Interviewer: The target is a DUF1878 domain-containing protein from an unclassified Exiguobacterium.

Its sequence is: MQKELELLKYQITLLKQMVNIDEMPFNDFLIDHDISKEQHKWIIDVMKILNYRFSYVKDSTDDYYNSVTDQFLEDYQFTGIDFNQFFEIKLPTFKEFDAVISKNLPADMENLYILTVMKNQKMFKELCTHLIDDSKN

The starting antibody Fv is: VH: EVKLLESGGGLVQPGGSQKLSCAASGFDIFESWISWVRQAPGKGLEWIGEIYARDGKTNYTPSLKDKFIISRDNAKNTLYLQMSKVRSEDTALYYCARLKWSENQYWGQGTTLTVSS VL: DIVMTQAAFSNPVTLGTSASISCRSSKSLQDLDWNSQFYWYLQKPGQSPQLLIYQQFFPASGVPDRFSSSGSGTDFTLRISRVEAEDVGVYYCAQRHGPHFTFGGGTKLEIK

Modelled complex:
């Protein structure tokens, strides 16, 4: 009912006034851009793959990566996206991040901002710093 | 429907050996990590270890590594937990579980091992 | 290794009120690489464990909206609003970092 939706929107506004949004900029981003549970999970799962690749450059003997990529494929093979290059063990680039993450997010999303708010919330901090720096090339 | 069915429990004398089985149905174990978890009577859950069925690689809780051997038979779609030198502390309900990083987790009902004193 | 610590019993609650179950890790999960995973499980009497929360944030499919997870670093809380009789059981936190999976000791939910 339209009246119930307007009440919920008002209550959300009141709740945002009661919290320190500066401490939780990624969560604020999720709210402000109407990010669904599925889109939220997608952002996290993409970053987890890239973070394994980013960390794995230092230790190429981590056999657990195959389990991570197999779980990723089980969750996302329905999309029809070809993830072969995405799983390759090499230093991630911003172009790669931008192209992949956009597949399951709103078309006009500024994906560099996702990295900024995640970094400011101390999520994937080193990876985010790397990808932000790479975006300047 | 995905199912995991443990078997091979029962009564074992201290110092003996036992091999538990986990028969999987509704999915192929080949591309899966499958875990063994135990629960002593009145106690909490304890992760024992896991195996990747494709290549047989295993990971164990470090303190339990010398007591347990996890193996599989891909043709039978079955995992195994081999125990040696069992003690009364090994009396527990033993689960196999598919513990993924996502919400798609599956647990068996467990099989009880009793080590008689 | 990471140790997950829980009290053996919750503070007793009246049906229809809120309960909180705490979990503490021996190391900050934010100080590890973010690939660490955090979970909540419920084991009802006589049943296998069931997943409630995965990846710290996400309720598993079919979990009522009265279950929520909060916390970060070393301190995590499962909150249950409007506790029902079916919520009785033992609640486990768990984490995975790399190849190792660790359960907390479990917290039994008590009803007054």
């Amino acid at each position: 009912m339209q009246k119930e939706l307007e009440l919920l929107k008002y209550q959300i506004t009141l709740l945002k006034q009661m919290v320190n949004i500066d401490e939780m900029p990624f969560n604020d981003f999720l709210i402000d851009h109407d990010i669904s549970k599925e889109q939220h999970k997608w952002i996290i799962d993409v970053m987890k793959i890239l973070n394994y690749r980013f960390s794995y450059v230092k230790d190429s003997t981590d056999d657990y990566y195959n389990s991570v990529t197999d779980q990723f494929l089980e969750d996302y093979q329905f999309t029809g996206i070809d993830f072969n290059q995405f799983f390759e063990i090499k230093l991630p680039t911003f172009k790669e991040f931008d192209a992949v993450i956009s597949k399951n997010l709103p078309a006009d999303m500024e994906n560099l901002y996702i990295l900024t708010v995640m970094k400011n919330q101390k999520m994937f901090k080193e990876l985010c710093t790397h990808l932000i720096d790479d975006s300047k090339n | 429907e995905v199912k995991l069915l443990e078997s091979g429990g029962g009564l074992v004398q201290p110092g003996g050996s036992q091999k538990l089985s986990c028969a999987a149905s509704g999915f192929d174990i080949f591309e899966s990590w499958i875990s063994w978890v135990r629960q002593a009577p009145g106690k909490g859950l304890e992760w024992i270890g896991e195996i990747y069925a494709r290549d047989g690689k295993t990971n164990y809780t470090p303190s339990l590594k010398d007591k347990f051997i996890i193996s599989r038979d891909n043709a039978k779609n079955t995992l195994y937990l081999q125990m040696s030198k069992v003690r009364s502390e090994d009396t527990a309900l033993y689960y196999c579980a598919r513990l993924k990083w996502s919400e798609n987790q599956y647990w068996g009902q467990g099989t009880t091992l009793t080590v008689s004193s | 290794d990471i140790v997950m610590t829980q009290a053996a019993f919750s503070n007793p609650v009246t049906l229809g009120t809120s309960a909180s179950i705490s979990c503490r890790s021996s190391k900050s999960l934010q100080d590890l690489d973010w690939n660490s995973q955090f979970y909540w499980y419920l084991q009802k009497p006589g049943q296998s464990p069931q997943l409630l929360i995965y990846q710290q944030f996400f309720p598993a499919s079919g979990v009522p909206d009265r279950f929520s997870s909060s916390g970060s670093g070393t301190d995590f809380t499962l909150r249950i609003s409007r506790v029902e009789a079916e919520d009785v059981g033992v609640y486990y936190c768990a984490q995975r970092h790399g190849p190792h999976f660790t359960f907390g000791g479990g917290t039994k939910l008590e009803i007054k």

Designer: Every structure and change in binding discussed here is a computational prediction, unconfirmed by measurement.

Interviewer: Numbering runs sequentially along each chain, with H: for heavy, L: for light and no prefix for the target. What does L:D33T+L:N35W do?

Designer: In CDR-L1, L:D33 grazes N51, while L:N35 has no steady partner. The variant is predicted to bind more weakly, so the parent sequence stays. No reliable complex emerges; tryptophan may be too bulky here, but neither mutation is isolated.

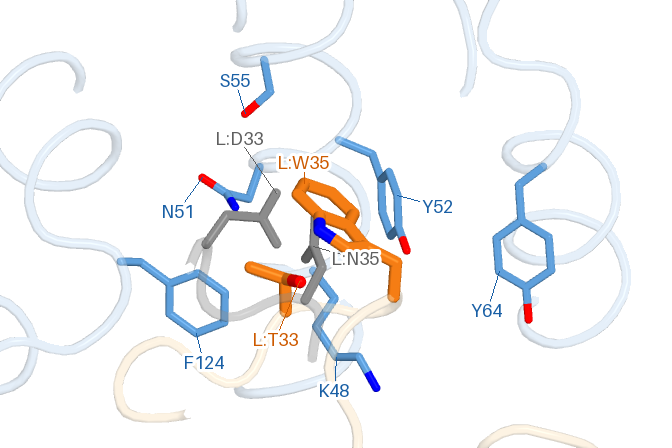
L:D33T+L:N35W is laid onto the parent's pose near N51, Y52 and S55, with old side chains gray, new ones orange and target residues blue. The close-ups each come from a single predicted structure, whose polar contacts are dashed; the text follows the consensus of the predictions, so the two can differ.

Interviewer: What about H:Y52N?

Designer: This CDR-H2 tyrosine hydrogen-bonds to D70. The variant comes out ahead in the prediction and becomes the parent sequence. The asparagine makes no steady contact, but H:R54 gains a salt bridge with D70. Removing the ring probably lets the arginine reach that acid.

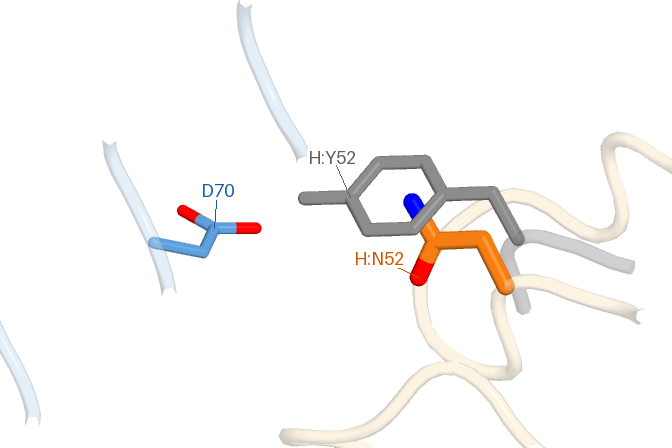
H:Y52N is shown beside target residue D70.

Interviewer: And L:W34L+L:Q55Y+L:F58Q?

Designer: L:W34 in CDR-L1 rests against Y52. In CDR-L2, L:Q55 hydrogen-bonds to D45, and L:F58 lies across K37, H40 and K41. Predicted binding is far weaker, and the mutations are dropped. The binding arrangement is uncertain, though losing two aromatic contacts and a hydrogen bond could explain the result.

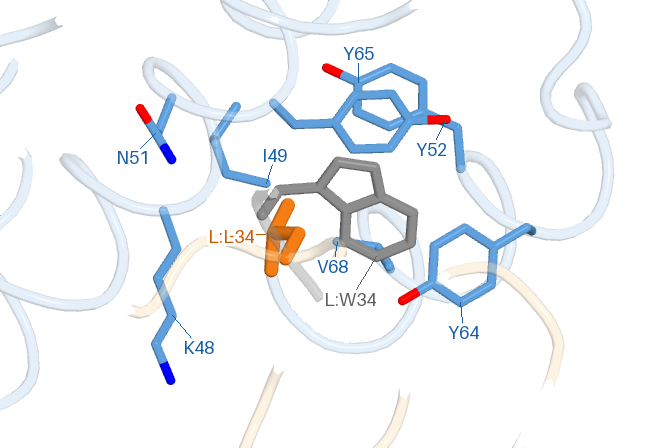
L:W34L appears with target residues including K48, N51 and Y52.

Interviewer: How does H:E103Q+L:F58Y fare?

Designer: H:E103 in CDR-H3 just reaches K37, part of the helical patch under L:F58. This variant is expected to be a much weaker binder and is set aside. It has no dependable modelled position. The added hydroxyl may fit poorly, or neutralizing the glutamate may remove an attraction to K37.

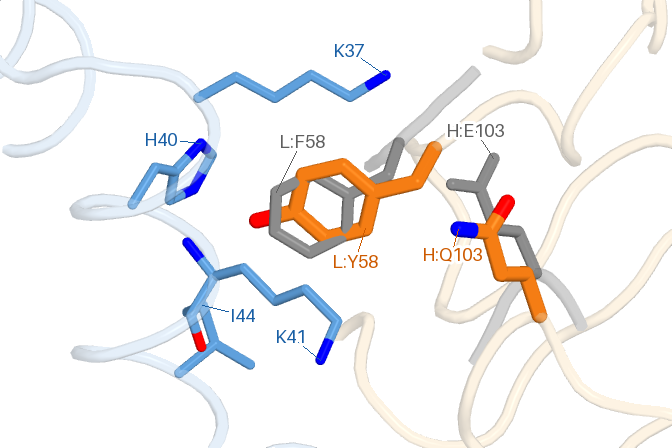
H:E103Q+L:F58Y is drawn with the target's K37, H40, K41 and I44.

Interviewer: What happens with H:W33N+H:W101V?

Designer: H:W33 in CDR-H1 leans on S67. H:W101 in CDR-H3 nestles among D45, K48, I49, V68 and Q71, with a backbone hydrogen bond to Q71. The variant falls far behind in the prediction and is discarded. Its contacts are unresolved, but valine probably cannot fill the broad space H:W101 occupies.

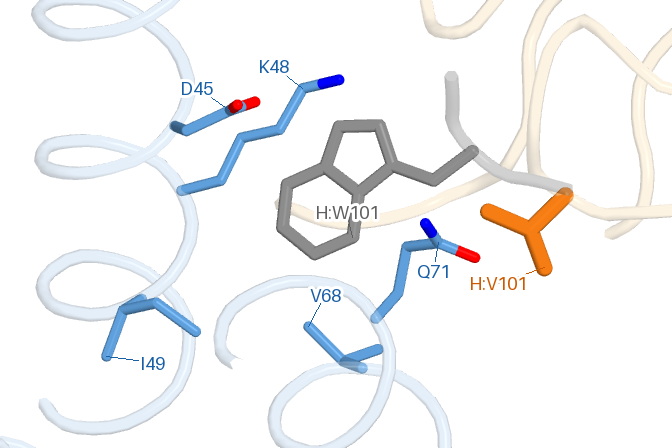
H:W101V is shown among target residues D45, K48, I49, V68 and Q71.

Interviewer: And H:K100S+H:W101H+L:W34F+L:P99V?

Designer: Next to that same H:W101, H:K100 forms a salt bridge with E74. L:W34 contacts Y52, and L:P99 in CDR-L3 sits against Y64. Predicted binding is much weaker, so the parent sequence stands. No trustworthy complex results. Losing the charge and shrinking the CDR-H3 ring are plausible causes, but four simultaneous mutations cannot be disentangled.

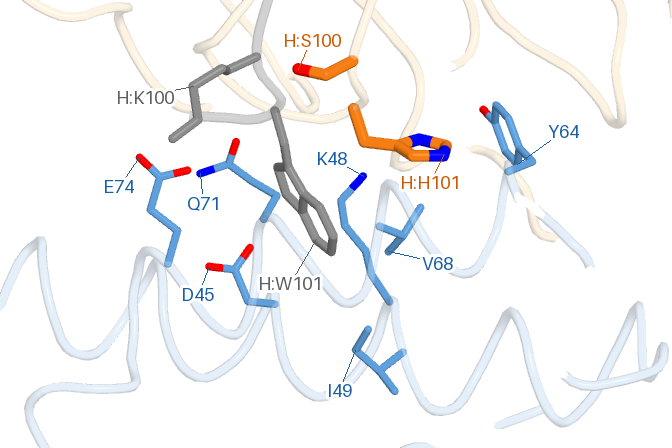
H:K100S+H:W101H appears near the target's K48, V68, Q71 and E74.

Interviewer: What does L:F57Y do?

Designer: This CDR-L2 phenylalanine touches H40 and M123. Predicted binding is about the same, and the mutation is not kept. Tyrosine still meets H40, suggesting that either ring serves and that close contact with M123 matters little.

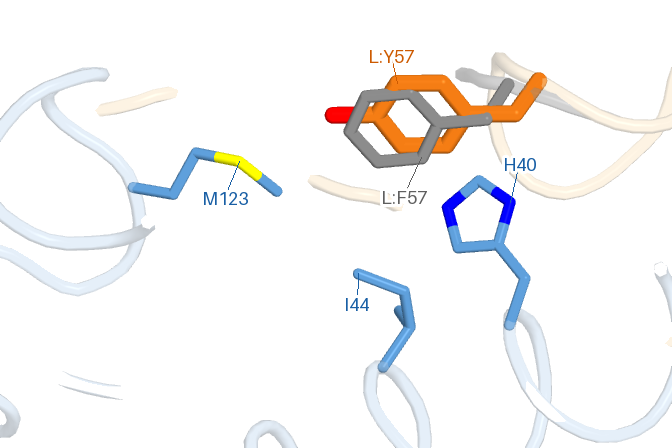
L:F57Y is drawn with target residues H40, I44 and M123.

Interviewer: How about H:K57N+L:F58N?

Designer: H:K57 in CDR-H2 pairs with the charge of D63, and L:F58 covers K37, H40 and K41. The variant is predicted to bind far more weakly and is dropped. It cannot be placed reliably, but giving up both a salt bridge and an aromatic surface is a likely cost.

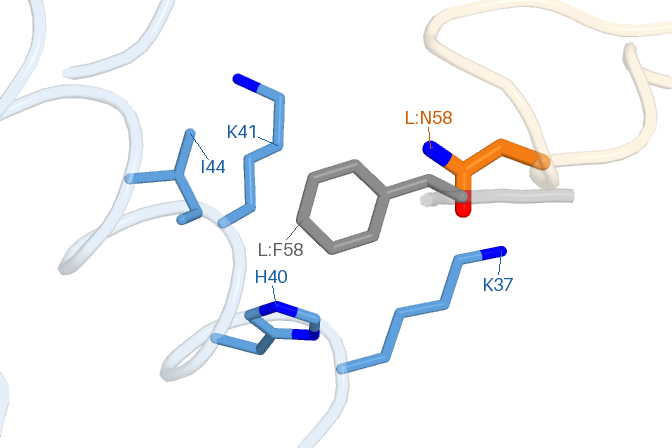
L:F58N is shown with the target's K37, H40, K41 and I44.

Interviewer: And H:W33L+L:G98R?

Designer: H:W33 rests on S67, while L:G98 in CDR-L3 brushes Y64. This pair comes out far behind in the prediction, leaving the parent sequence unchanged. Without a credible complex, the contacts do not reveal which mutation is responsible.

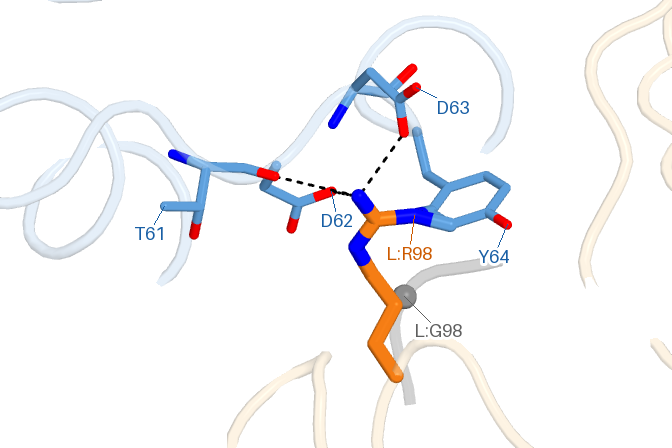
L:G98R appears beside target residues T61, D62, D63 and Y64.

Interviewer: What comes of L:D33E?

Designer: The aspartate lightly touches N51 and S55. Predicted binding is essentially unchanged, so it stays. Glutamate makes a backbone hydrogen bond to N51 and a hydrogen bond to S55, but also approaches E126. Repulsion between the acids may cancel the gain.

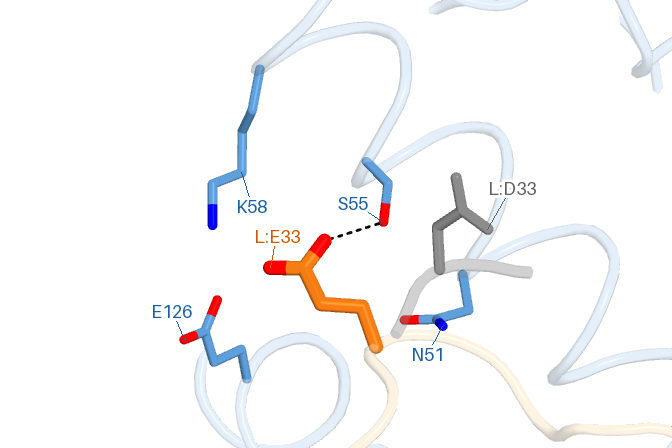
L:D33E is drawn with the target's N51, S55, K58 and E126.

Interviewer: What about H:S32Q+H:K100R?

Designer: H:S32 in CDR-H1 has no consistent contact, and H:K100 pairs with E74. The variant comes out about level in the prediction and is not adopted. Glutamine finds no partner either, while arginine keeps the salt bridge and lies against Q71. Preserving the charge seems sufficient here.

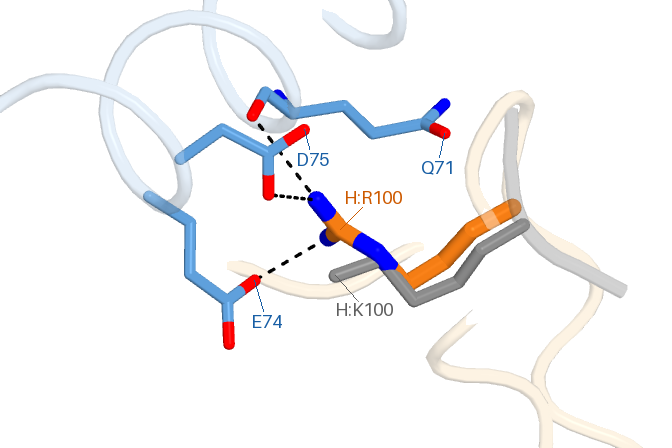
H:K100R is shown with target residues Q71, E74 and D75.

Interviewer: How does H:E31K+L:Q55D fare?

Designer: H:E31 in CDR-H1 lacks a steady partner, and L:Q55 hydrogen-bonds to D45. The variant is predicted to bind more tightly, and both mutations carry forward. L:D55 forms a salt bridge with K48 despite sitting near the like-charged D45, and H:K31 grazes D70. L:D33 and L:N35 also gain backbone hydrogen bonds to N51 and Y52, respectively. Better charge matching at either mutated site could be responsible.

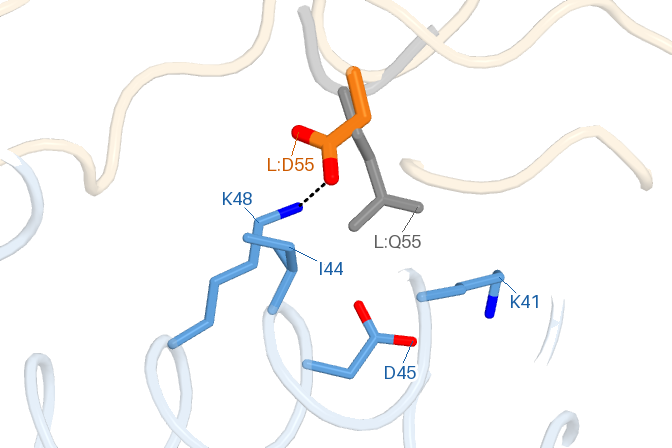
L:Q55D appears with the target's K41, I44, D45 and K48.

Interviewer: And H:R54K+H:K100T+L:D55L+L:F57A?

Designer: H:R54 forms a salt bridge with D70, H:K100 with E74 and D75, and L:D55 with K48, while L:F57 touches H40. The variant is expected to be a far weaker binder and is discarded. Its placement is uncertain, but removing the charges at H:100 and L:55 probably contributes.

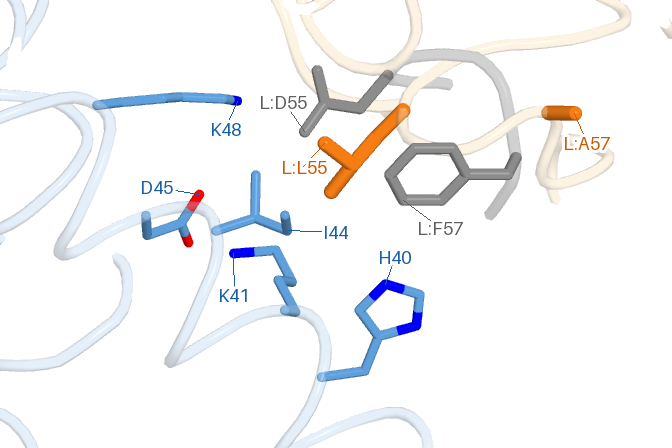
L:D55L+L:F57A is drawn near target residues H40, D45 and K48.

Interviewer: What happens with H:K100R+L:N35A+L:F57Y?

Designer: H:K100 lies along Q71 and pairs with E74 and D75. L:N35 now hydrogen-bonds to N51 and Y52, and L:F57 meets H40. Predicted binding is stronger, making this the parent sequence. Arginine keeps both salt bridges and adds a hydrogen bond to the backbone of Q71. L:A35 has no steady contact, L:Y57 only skims H40 and M123, and L:W34 loses contacts with K122, M123 and F124. The arginine's extra bond may help, but earlier variants carrying H:K100R or L:F57Y are neutral, so the contacts do not fully explain the gain.

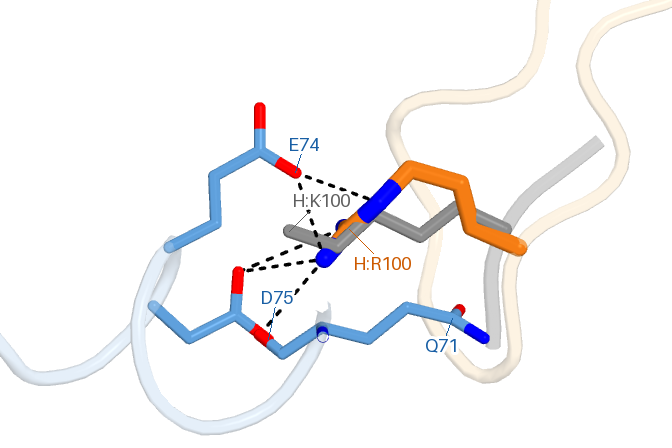
H:K100R is shown beside the target's Q71, E74 and D75.

Interviewer: What about L:G98R+L:P99A?

Designer: Both CDR-L3 residues make only glancing contact with Y64. The variant is expected to be a stronger binder, and both mutations are kept. L:R98 forms a salt bridge with D62, L:A99 still brushes Y64, and H:S102 gains a hydrogen bond to D75. The new charge pair plausibly helps. Since L:G98R fares badly alongside H:W33L, context appears to matter; replacing the rigid proline may let the loop position the arginine.

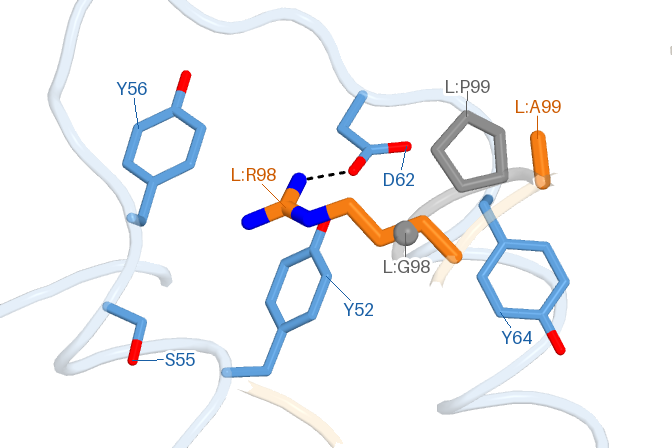
L:G98R+L:P99A appears with target residues Y56, D62 and Y64.

Interviewer: And L:W34V?

Designer: The tryptophan lies against Y52. Predicted binding hardly changes, so the parent sequence stays. Valine merely grazes N51, which suggests that the large ring is dispensable in this background.

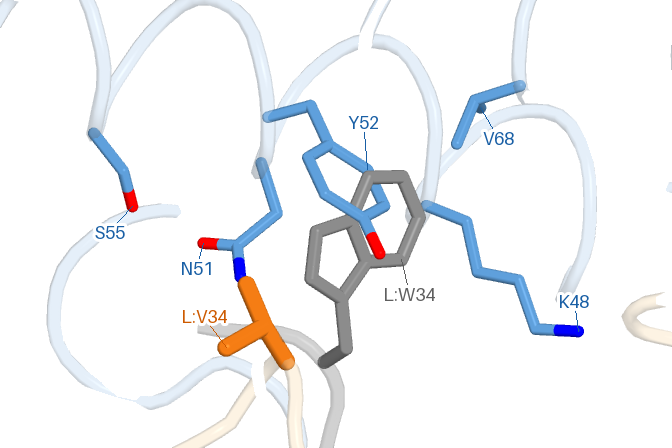
L:W34V is drawn near the target's N51, Y52 and S55.

Interviewer: How does H:W33P+H:D55S+L:W34V+L:Q37D fare?

Designer: H:W33 rests on S67 and L:W34 on Y52. H:D55 in CDR-H2 has no steady partner, and L:Q37 in CDR-L1 just reaches K48. The variant comes out ahead in the prediction, and all four mutations are kept. L:D37 forms a salt bridge with K48 and a hydrogen bond to Y52, which L:V34 also contacts. H:S55 hydrogen-bonds to D63, while H:P33 skims S67 and Q71. Nearby, H:N52 gains hydrogen bonds to N66 and S67, and H:R54 settles against N66. Less bulk may let these polar contacts form, though no single mutation can take the credit.

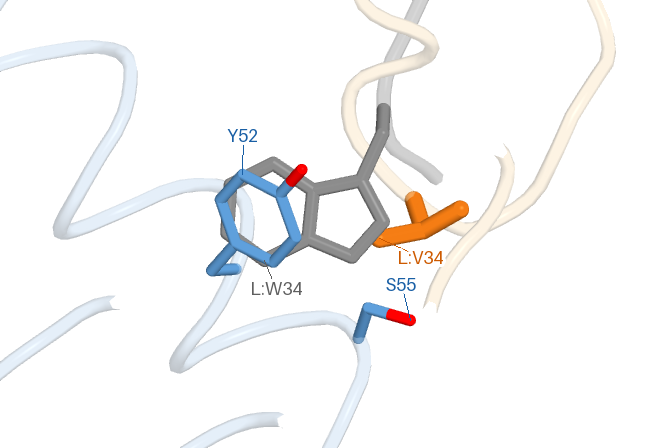
L:W34V is shown with target residues Y52 and S55, with the old binder laid onto the new pose.

Interviewer: Which design is best overall?

Designer: That variant, which is predicted to bind far more tightly than the start. It carries H:E31K+H:W33P+H:Y52N+H:D55S+H:K100R and L:W34V+L:N35A+L:Q37D+L:Q55D+L:F57Y+L:G98R+L:P99A.

Its sequence is: VH: EVKLLESGGGLVQPGGSQKLSCAASGFDIFKSPISWVRQAPGKGLEWIGEINARSGKTNYTPSLKDKFIISRDNAKNTLYLQMSKVRSEDTALYYCARLRWSENQYWGQGTTLTVSS VL: DIVMTQAAFSNPVTLGTSASISCRSSKSLQDLDVASDFYWYLQKPGQSPQLLIYDQYFPASGVPDRFSSSGSGTDFTLRISRVEAEDVGVYYCAQRHRAHFTFGGGTKLEIK

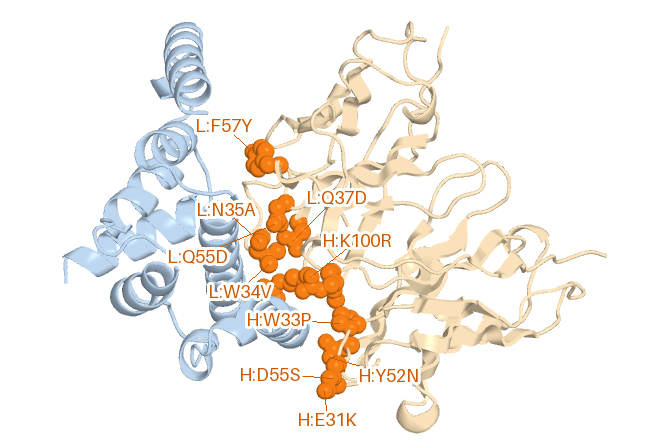
The whole final complex is shown with the target pale blue, the binder pale orange and side chains that differ from the start as orange spheres.

Interviewer: What does this target want from a binder?

Designer: The predictions favor matched charges around a few aromatic contacts on a mostly helical surface. Positive side chains suit the target's acids: H:R54 at D70, H:R98 at E74, H:R100 at E74 and D75, and L:R98 at D62. Aspartates at L:37 and L:55 suit K48. Small polar residues at H:52 and H:55 supply hydrogen bonds around D63, N66 and S67.

They also favor keeping tryptophan at H:101, between the helices bearing K48 and Q71, and phenylalanine at L:58, against H40, K41 and I44. L:Y54 on K41 and L:R96 on Y64 add contacts, though neither is varied. Smaller residues can serve at H:33, L:34 and L:35.

The predictions argue against replacing H:W101 or L:F58, removing the positive charge at H:100, or putting leucine or tyrosine at L:55. Every such variant is expected to bind far more weakly, although each carries other mutations, so the individual costs remain inferences.